# Mutating an antibody against a Prevotella XRE-family regulator

The target was an XRE-family DNA-binding transcriptional regulator from an unclassified Prevotella, possibly just one domain of it. The site spanned two stretches of helix and loop, and the binder was an antibody Fv.

Target sequence: MTDRDETRRRIGLRIAEIRAARKISQTQLAGLTGIKQGNISRIELGRYSVGLDTLETIARALGCTVDFVEAGE

Starting heavy and light chains: VH: EVQLVESGGGLIQPGGSLRLSCSASEFTFGVYLDTWVRQAPGKGLEWVSIINLNGGTNYADSVKGRFSISRDDSRNTLYLQMNSLRAEDTAVYYCARLVITFDSSGPSLAYLIWGQGTMVTVSS VL: QSALTQPPSASGSPGQSVTISCTGTRSDIGDLDHLSWYQQHPGKAPKLIISEGSIRASGVPARFSGSKSGNRASLTVSGLQTEDEADYYCSSINLSDRTIVFGTGTKVTVL

Here is the predicted structure of the unmutated complex.
Amino acid sequence: MTDRDETRRRIGLRIAEIRAARKISQTQLAGLTGIKQGNISRIELGRYSVGLDTLETIARALGCTVDFVEAGE
Amino acid sequence: EVQLVESGGGLIQPGGSLRLSCSASEFTFGVYLDTWVRQAPGKGLEWVSIINLNGGTNYADSVKGRFSISRDDSRNTLYLQMNSLRAEDTAVYYCARLVITFDSSGPSLAYLIWGQGTMVTVSS
Amino acid sequence: QSALTQPPSASGSPGQSVTISCTGTRSDIGDLDHLSWYQQHPGKAPKLIISEGSIRASGVPARFSGSKSGNRASLTVSGLQTEDEADYYCSSINLSDRTIVFGTGTKVTVL
């Protein structure tokens, strides 16, 4: 398992958590973003690597921004 | 407090083309999708088109293939290209923003905010 | 042609109440999703009154109230005032397929 694999799973889980907290279904998130629901599912499971623009689109649909978090905080 | 301002309406002959614009005075906080809604004189509201966050589009059957929605993010401007205009396209065209807000304790809210409209008249 | 049916008109004297129905009439609609009500005075753009069937928009008087259940929603204007004379539209928004449907509209007259 690589650091990139671990990051995909962590970010995917975070997306699923925020979506569930906002009570948005995967199908609704697909509707808002234009991303197919099956790809939303793969992204949340960490089985699909997304580019920055796609990640920003998902973040925007969830009322979030994409940013860096400094290590050691 | 976003204000949506439409422009580009006018008188055009059948078969002609027209491009509408909608400018936002400030960015809307939260999540939104931009849309066009029209109202023929003395008639009700009719949804025309919507553009989603990744740029994908959807259209009412009555305008599909003739109208094209687009957005220029650098100018915060929404467009509607109207081709092959017909008399039945005569209407006030509203830019409407579908706003989605999240409550910390409840489900999302979804509703429209409206511009003031621009009149399109298609007549010989 | 609209999937949401409203009565074409309703009227009342000042101080009375008027209730406007909004009913899904096509099989594809099912329950009313994100249901909102808009007020439109002549020559003006629509303005949001109620979202989610019952939540008043900021600055909307408490005499406006709404409810929804299944494929039916209602808007009630109590304590009717002259400025309430307007057209009223319901709208249903489905976020999954990004469809927006408007009701047929109701003209409210204050007698």
């Amino acid at each position: 398992m690589t650091d990139r694999d671990e990051t995909r799973r962590r970010i995917g889980l975070r997306i699923a958590e925020i979506r569930a907290a906002r009570k948005i279904s995967q199908t609704q998130l697909a509707g808002l973003t234009g991303i197919k629901q099956g790809n939303i599912s793969r992204i949340e499971l960490g089985r699909y690597s997304v580019g920055l623009d796609t990640l920003e689109t998902i973040a925007r649909a969830l009322g979030c921004t994409v940013d860096f978090v400094e290590a050691g905080e | 407090e976003v204000q949506l301002v439409e422009s580009g309406g006018g008188l055009i002959q059948p078969g002609g083309s027209l491009r509408l614009s909608c400018s936002a005075s400030e960015f809307t906080f939260g999540v939104y999708l931009d849309t066009w809604v029209r109202q023929a004189p003395g008639k009700g509201l009719e949804w025309v088109s919507i553009i989603n966050l990744n740029g994908g589009t959807n259209y009412a059957d009555s305008v599909k293939g003739r109208f094209s929605i687009s957005r220029d993010d650098s100018r915060n401007t929404l467009y509607l290209q109207m081709n092959s205009l017909r008399a039945e396209d005569t209407a006030v065209y509203y830019c409407a923003r579908l706003v989605i807000t999240f409550d910390s304790s409840g489900p999302s809210l979804a509703y429209l905010i409206w511009g003031q409209g621009t009149m399109v008249t298609v007549s010989s | 042609q609209s999937a949401l049916t409203q009565p074409p008109s309703a009227s009342g004297s000042p101080g009375q109440s008027v209730t406007i129905s909004c009913t899904g009439t096509r099989s594809d609609i099912g329950d009313l999703d994100h249901l909102s009500w808009y007020q439109q005075h002549p020559g003006k753009a629509p303005k949001l009154i109620i979202s989610e069937g019952s939540i008043r928009a900021s600055g909307v008087p408490a005499r406006f109230s709404g409810s929804k259940s299944g494929n039916r929603a209602s808007l009630t204007v109590s304590g009717l005032q002259t400025e309430d004379e307007a057209d009223y539209y319901c709208s249903s928004i489905n976020l999954s397929d990004r469809t927006i449907v408007f009701g047929t509209g109701t003209k409210v007259t204050v007698l």

Every structure here was modelled, and the binding outcomes were predicted from those models rather than measured. Numbering runs sequentially along each chain. Antibody residues are marked heavy or light, and the rest belong to the target.

The site ran from Arg22 to Ile35 and from Glu56 to Thr65. At the start, the heavy CDRs covered Leu32 and its surroundings, while CDR-L3 met Thr27, Gln28 and Gly31. Each trial was built on and compared with the best design so far, called the reference.

## Trial 1: Heavy 31 and 102

With heavy valine 31 to glutamate and heavy phenylalanine 102 to tyrosine, predicted affinity decreased sharply. Heavy Val31 in CDR-H1 had rested on Ala61, and heavy Phe102 in CDR-H3 on Arg22, Ile24 and Leu62. Adding a charge and a hydroxyl to these largely nonpolar contacts may have been costly, but the variant gave no reliable pose, and neither mutation could be blamed alone.

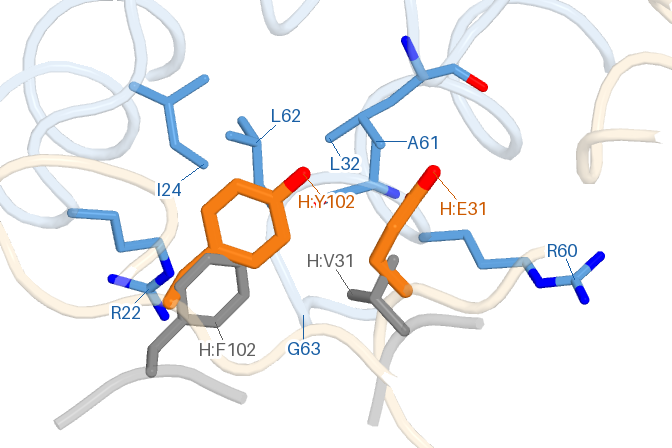
Heavy Glu31 and Tyr102, laid onto the earlier pose near Ile24, Ala61 and Leu62, with old side chains gray, new ones orange and target residues blue. Dashes in these pictures mark polar contacts in a single prediction; some don't hold up in repeat predictions, and the text doesn't count them.

## Trial 2: Heavy 30

Heavy glycine 30 to tyrosine was predicted to bind much better and became the reference. The glycine, in CDR-H1, had made no lasting contact. Tyrosine lay against Arg60, Gly63 and Cys64, hydrogen bonding through its backbone to Arg60 and through its hydroxyl to the Cys64 backbone. Light Ser96 also gained a bond to the Gln28 backbone. Covering unused surface with a ring was the likely benefit.

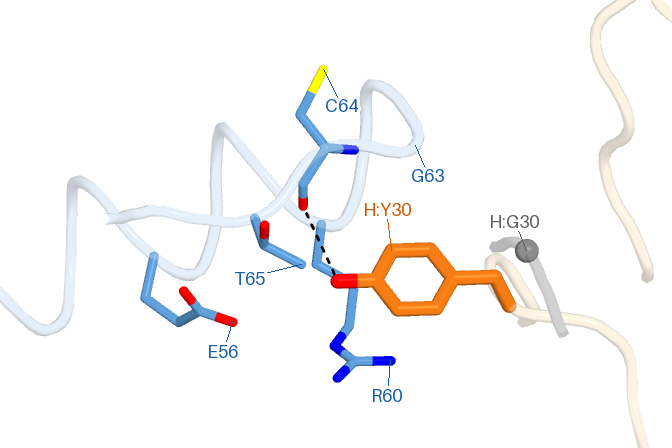
Heavy glycine 30 to tyrosine, beside Arg60, Gly63 and Cys64.

## Trial 3: Heavy 108 and light 98

Predicted affinity increased with heavy serine 108 to phenylalanine and light arginine 98 to methionine, and both were carried forward. Heavy Ser108 in CDR-H3 had bonded to the Arg22 backbone. Phenylalanine made a backbone-to-backbone bond there and added packing against Lys23, Ile24 and Gln28. Light Met98 in CDR-L3 sat on Gly31, as the arginine had.

Elsewhere, heavy Asn52 bonded to the Gly31 backbone, heavy Pro107 met Lys23, and light His34 bonded to Gln28. The ring's extra coverage was a plausible contributor, but the two mutations were not separated.

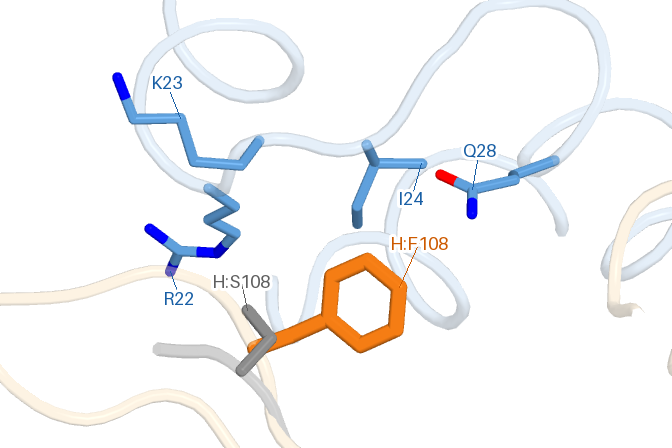
Heavy serine 108 to phenylalanine, with Arg22, Lys23, Ile24 and Gln28.

## Trial 4: Light 95

Light leucine 95 to tyrosine left predicted affinity about the same, so the reference stood. This CDR-L3 position extended its reach from Gln28 to Thr27 and Leu32 as well. However, the contacts just gained by heavy Asn52, heavy Pro107 and light His34 disappeared, perhaps cancelling any benefit.

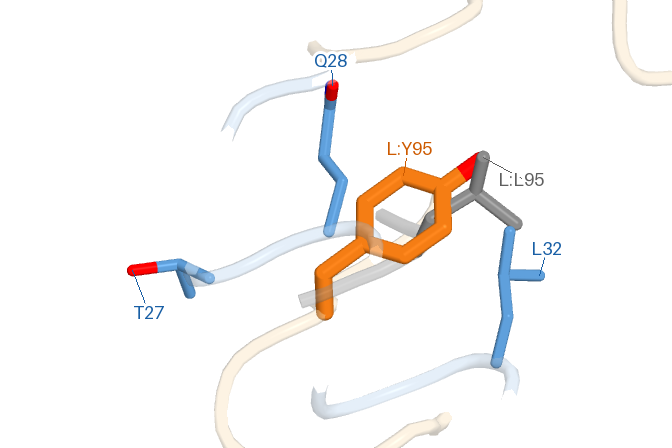
Light leucine 95 to tyrosine, near Thr27, Gln28 and Leu32.

## Trial 5: Heavy 52

The variant with heavy asparagine 52 to valine was predicted to bind better and took over as the reference. The asparagine, in CDR-H2, had bonded to the Gly31 backbone and leaned on Leu32, whereas valine only grazed Gly31 through Gly34. Heavy Phe108 and light Ser96 also lost their Gln28 contacts.

The contacts did not explain the gain. Valine may have been cheaper to bury than an amide, or may have supported the loop's shape.

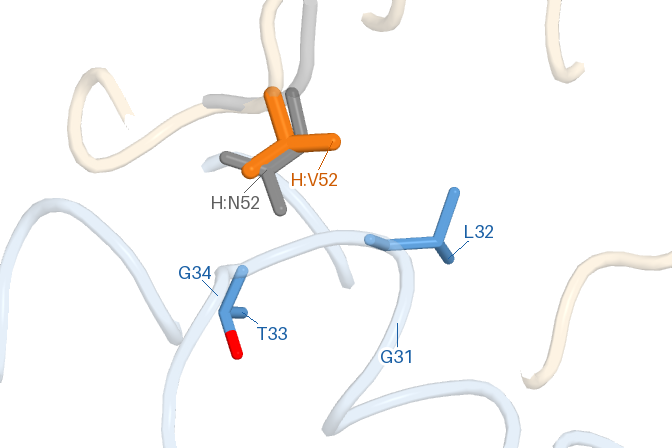
Heavy asparagine 52 to valine, alongside Gly31, Leu32, Thr33 and Gly34.

## Trial 6: Light 96

Changing light serine 96 to threonine made no real difference to predicted affinity and was not kept. Both residues touched Thr27 from CDR-L3, but only serine hydrogen bonded to it, suggesting that the bond was worth little.

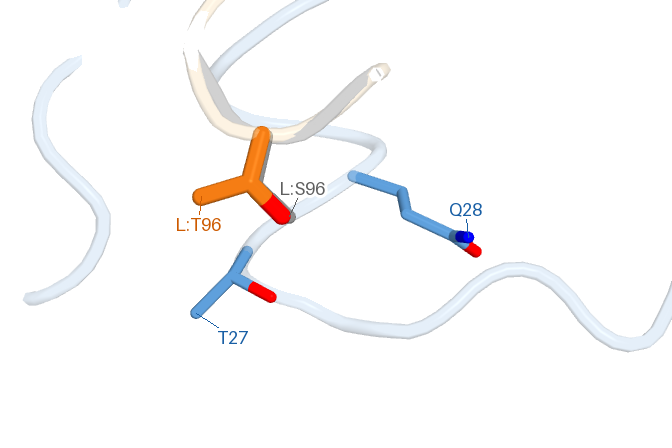
Light serine 96 to threonine, beside Thr27 and Gln28.

## Trial 7: Heavy 106

Heavy glycine 106 to asparagine was predicted to bind about as well as the reference, which stayed in place. Neither residue made steady contact from this part of CDR-H3, so the new amide had no lasting partner on the target.

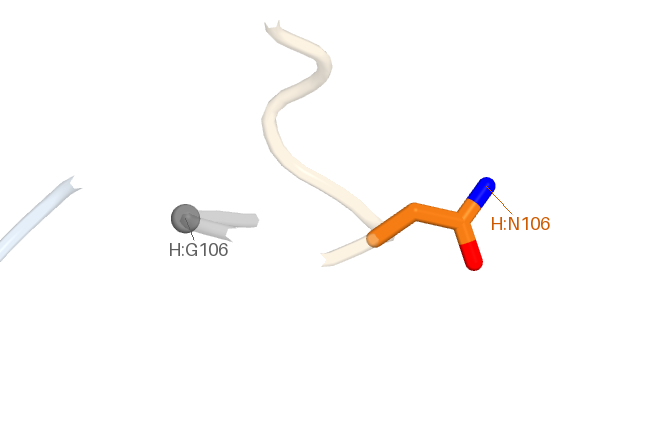
Heavy glycine 106 to asparagine, with the old binder laid onto the new pose and no target residue close enough to draw.

## Trial 8: Light 98

Predicted affinity held level after light methionine 98 to serine, and methionine was retained. Packing on Gly31 gave way to a hydrogen bond with its backbone. A glycine leaves its main chain accessible, which may be why either kind of contact served.

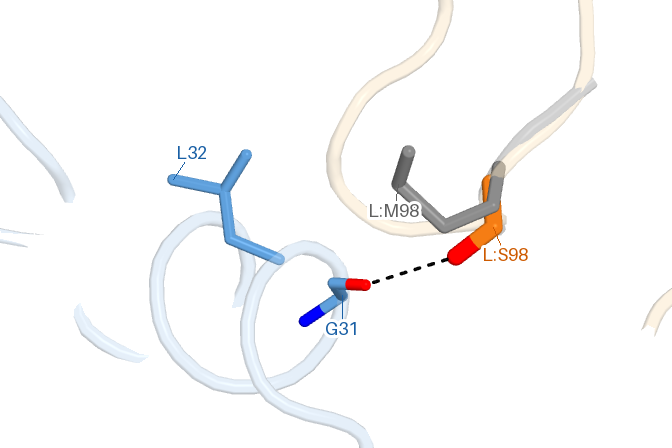
Light methionine 98 to serine, near Gly31 and Leu32.

## Trial 9: Heavy 33

Heavy leucine 33 to alanine was predicted to bind worse and was dropped. The CDR-H1 leucine had packed against Leu32, but alanine made no steady contact. Its methyl group was probably too short to preserve that hydrophobic pairing.

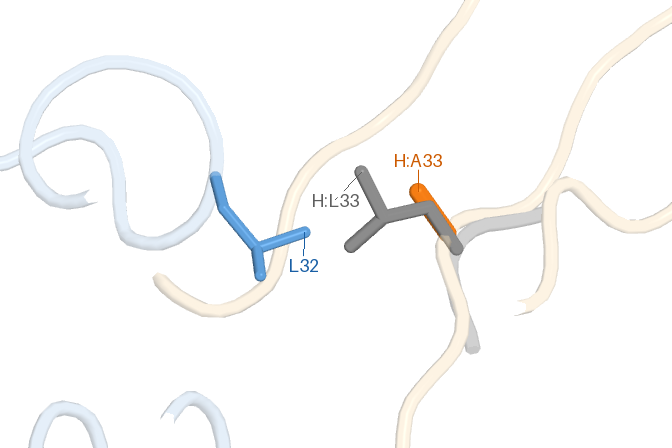
Heavy leucine 33 to alanine, opposite target Leu32.

## Trial 10: Heavy 53 and 54

Combining heavy leucine 53 to glutamine with heavy asparagine 54 to histidine decreased predicted affinity greatly, so neither was kept. In CDR-H2, heavy Leu53 had paired backbones with Leu32 and nestled against Leu32, Arg60 and Ala61. Heavy Asn54 had paired backbones with Thr33 and used its side chain to bond to the main chain of Thr33 and Gly34.

The variant could not be placed with confidence. Glutamine may have been too polar or histidine too bulky for this close fit, but their effects could not be told apart.

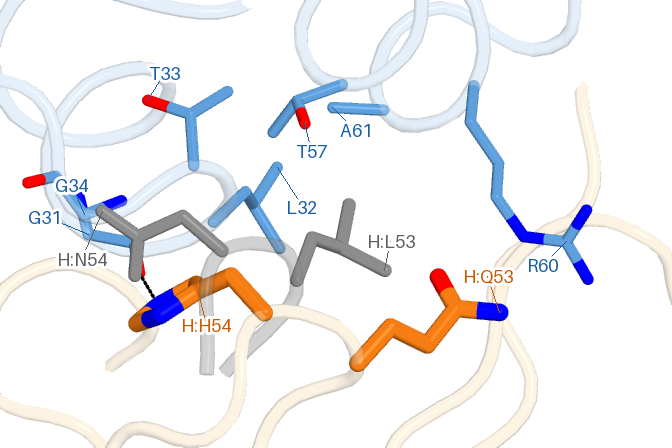
Heavy leucine 53 to glutamine and asparagine 54 to histidine, with Leu32, Thr33, Gly34, Arg60 and Ala61.

## Trial 11: Heavy 31

With heavy valine 31 to isoleucine, predicted affinity was essentially unchanged, and valine stayed. Isoleucine kept the Ala61 contact and reached Gly63, while heavy Leu33 lost its packing on Leu32. The slightly larger side chain seemed to redistribute contact without a net gain.

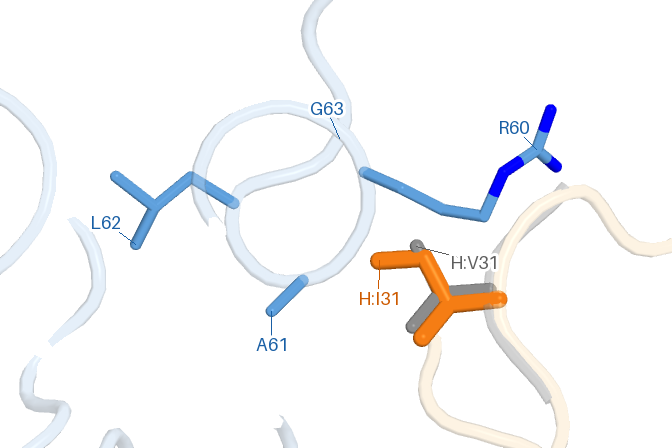
Heavy valine 31 to isoleucine, near Ala61 and Gly63.

## Trial 12: Light 95

Light leucine 95 to isoleucine was predicted to bind much like the reference and was not adopted. It kept Gln28 and added Leu32, and heavy Phe108 regained contact with Gln28. As with tyrosine here, touching more of the target brought no evident advantage.

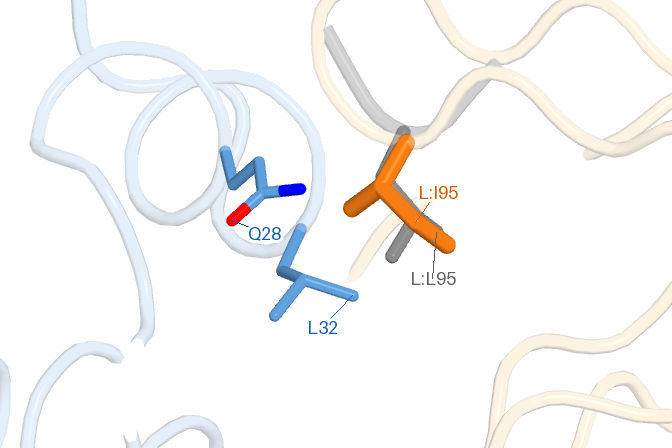
Light leucine 95 to isoleucine, with Gln28 and Leu32.

## Trial 13: Heavy 108

Heavy phenylalanine 108 to tyrosine had little effect on predicted affinity, leaving the reference as it was. The ring stayed on Ile24 but exchanged packing against Lys23 for a hydrogen bond to Gln28. This partly polar patch apparently suited either aromatic residue.

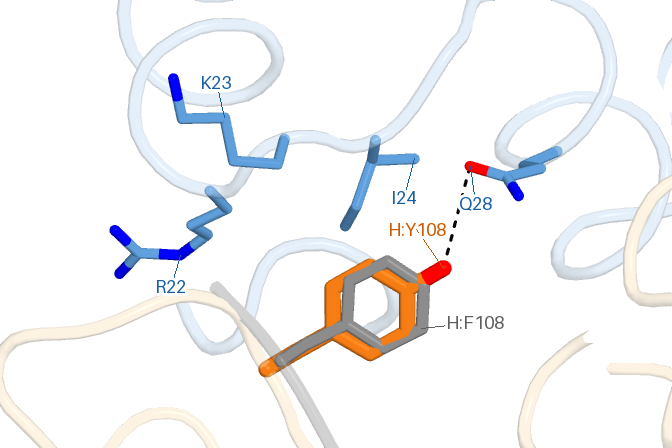
Heavy phenylalanine 108 to tyrosine, beside Lys23, Ile24 and Gln28.

## Trial 14: Heavy 106

For heavy glycine 106 to alanine, predicted affinity stayed about level, and glycine was kept. Alanine found no steady contact either, and the loop did not seem to need glycine's flexibility.

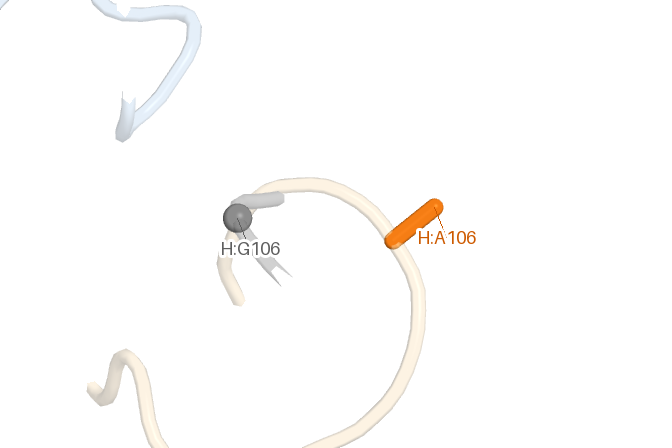
Heavy glycine 106 to alanine, with the old binder laid onto the new pose and no target residue within drawing range.

## Trial 15: Heavy 106

Heavy glycine 106 to tyrosine was predicted to bind neither better nor worse and was set aside. Even a large ring did not engage the target, suggesting that this position lay outside the interface.

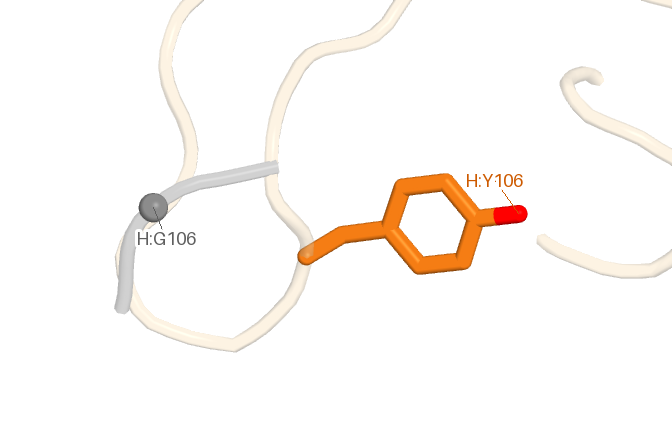
Heavy glycine 106 to tyrosine, with the old binder laid onto the new pose and no target residue near enough to show.

## Trial 16: Heavy 30 and light 96

Together, heavy tyrosine 30 to phenylalanine and light serine 96 to alanine left predicted affinity roughly unchanged, and neither was carried forward. Heavy Phe30 lost the bond to the Cys64 backbone but kept its own backbone bond to Arg60 and the packing on Arg60, Gly63, Cys64 and Thr65. Light Ala96 still touched Thr27, without the hydrogen bond. Both hydroxyls therefore looked dispensable, pointing to the ring as the useful part of heavy Tyr30.

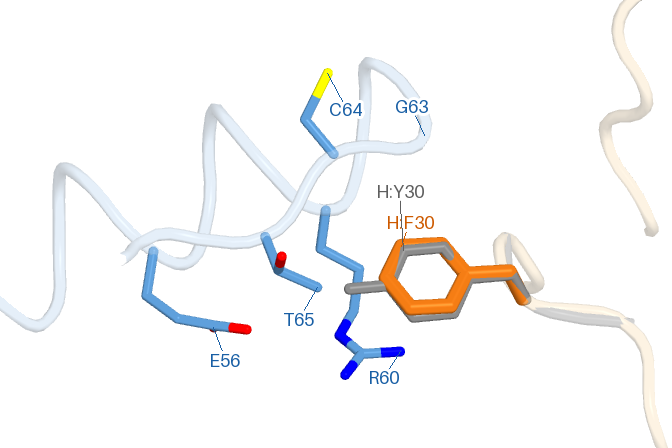
Heavy tyrosine 30 to phenylalanine, with Arg60, Gly63, Cys64 and Thr65.

## Trial 17: Heavy 33

Predicted affinity decreased steeply with heavy leucine 33 to proline, which was discarded. Proline only brushed Leu32. Although heavy Leu53 gained contact with Thr33, heavy Tyr30 lost its bonds to Arg60 and Cys64 and its packing on Cys64. Like alanine, proline lacked leucine's reach, and its constrained backbone may also have distorted CDR-H1.

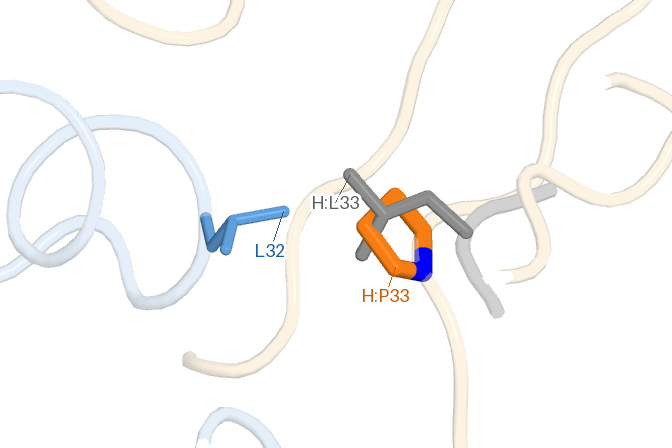
Heavy leucine 33 to proline, opposite target Leu32.

## The best design and what the target wants

The best design came from trial 5 and carried heavy Tyr30, Val52 and Phe108 with light Met98. It had a confidently modelled interface and was predicted to bind much better than the starting antibody.

Final heavy and light chains: VH: EVQLVESGGGLIQPGGSLRLSCSASEFTFYVYLDTWVRQAPGKGLEWVSIIVLNGGTNYADSVKGRFSISRDDSRNTLYLQMNSLRAEDTAVYYCARLVITFDSSGPFLAYLIWGQGTMVTVSS VL: QSALTQPPSASGSPGQSVTISCTGTRSDIGDLDHLSWYQQHPGKAPKLIISEGSIRASGVPARFSGSKSGNRASLTVSGLQTEDEADYYCSSINLSDMTIVFGTGTKVTVL

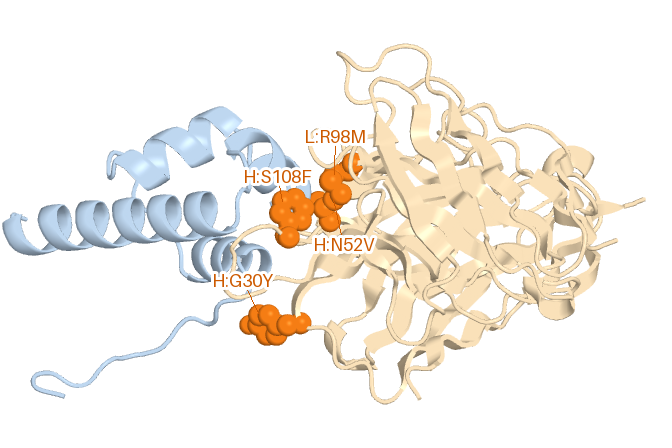
The final complex, with the target pale blue, the antibody pale orange and side chains that differ from the start as orange spheres.

The predictions favored hydrophobic cover around Leu32, supplied by heavy Leu33, Leu53 and Ile100, with heavy Leu53 and Asn54 bonding to the adjoining target backbone. They also favored an aromatic ring at heavy 30 across Arg60 and Gly63 through Thr65, and valine over asparagine at heavy 52. Valine or isoleucine suited heavy 31 at Ala61. Heavy Phe102 covered Arg22, Ile24, Leu62 and Gly63, and either phenylalanine or tyrosine served at heavy 108 beside Ile24. Light 95, 96 and 98 tolerated the alternatives tried, as did heavy 106, and extra hydrogen bonds were no dependable guide to predicted affinity.

The clearest things to avoid were alanine and especially proline at heavy 33. The predictions also strongly disfavored heavy Glu31 with Tyr102 and heavy Gln53 with His54, although those warnings applied only to the pairs.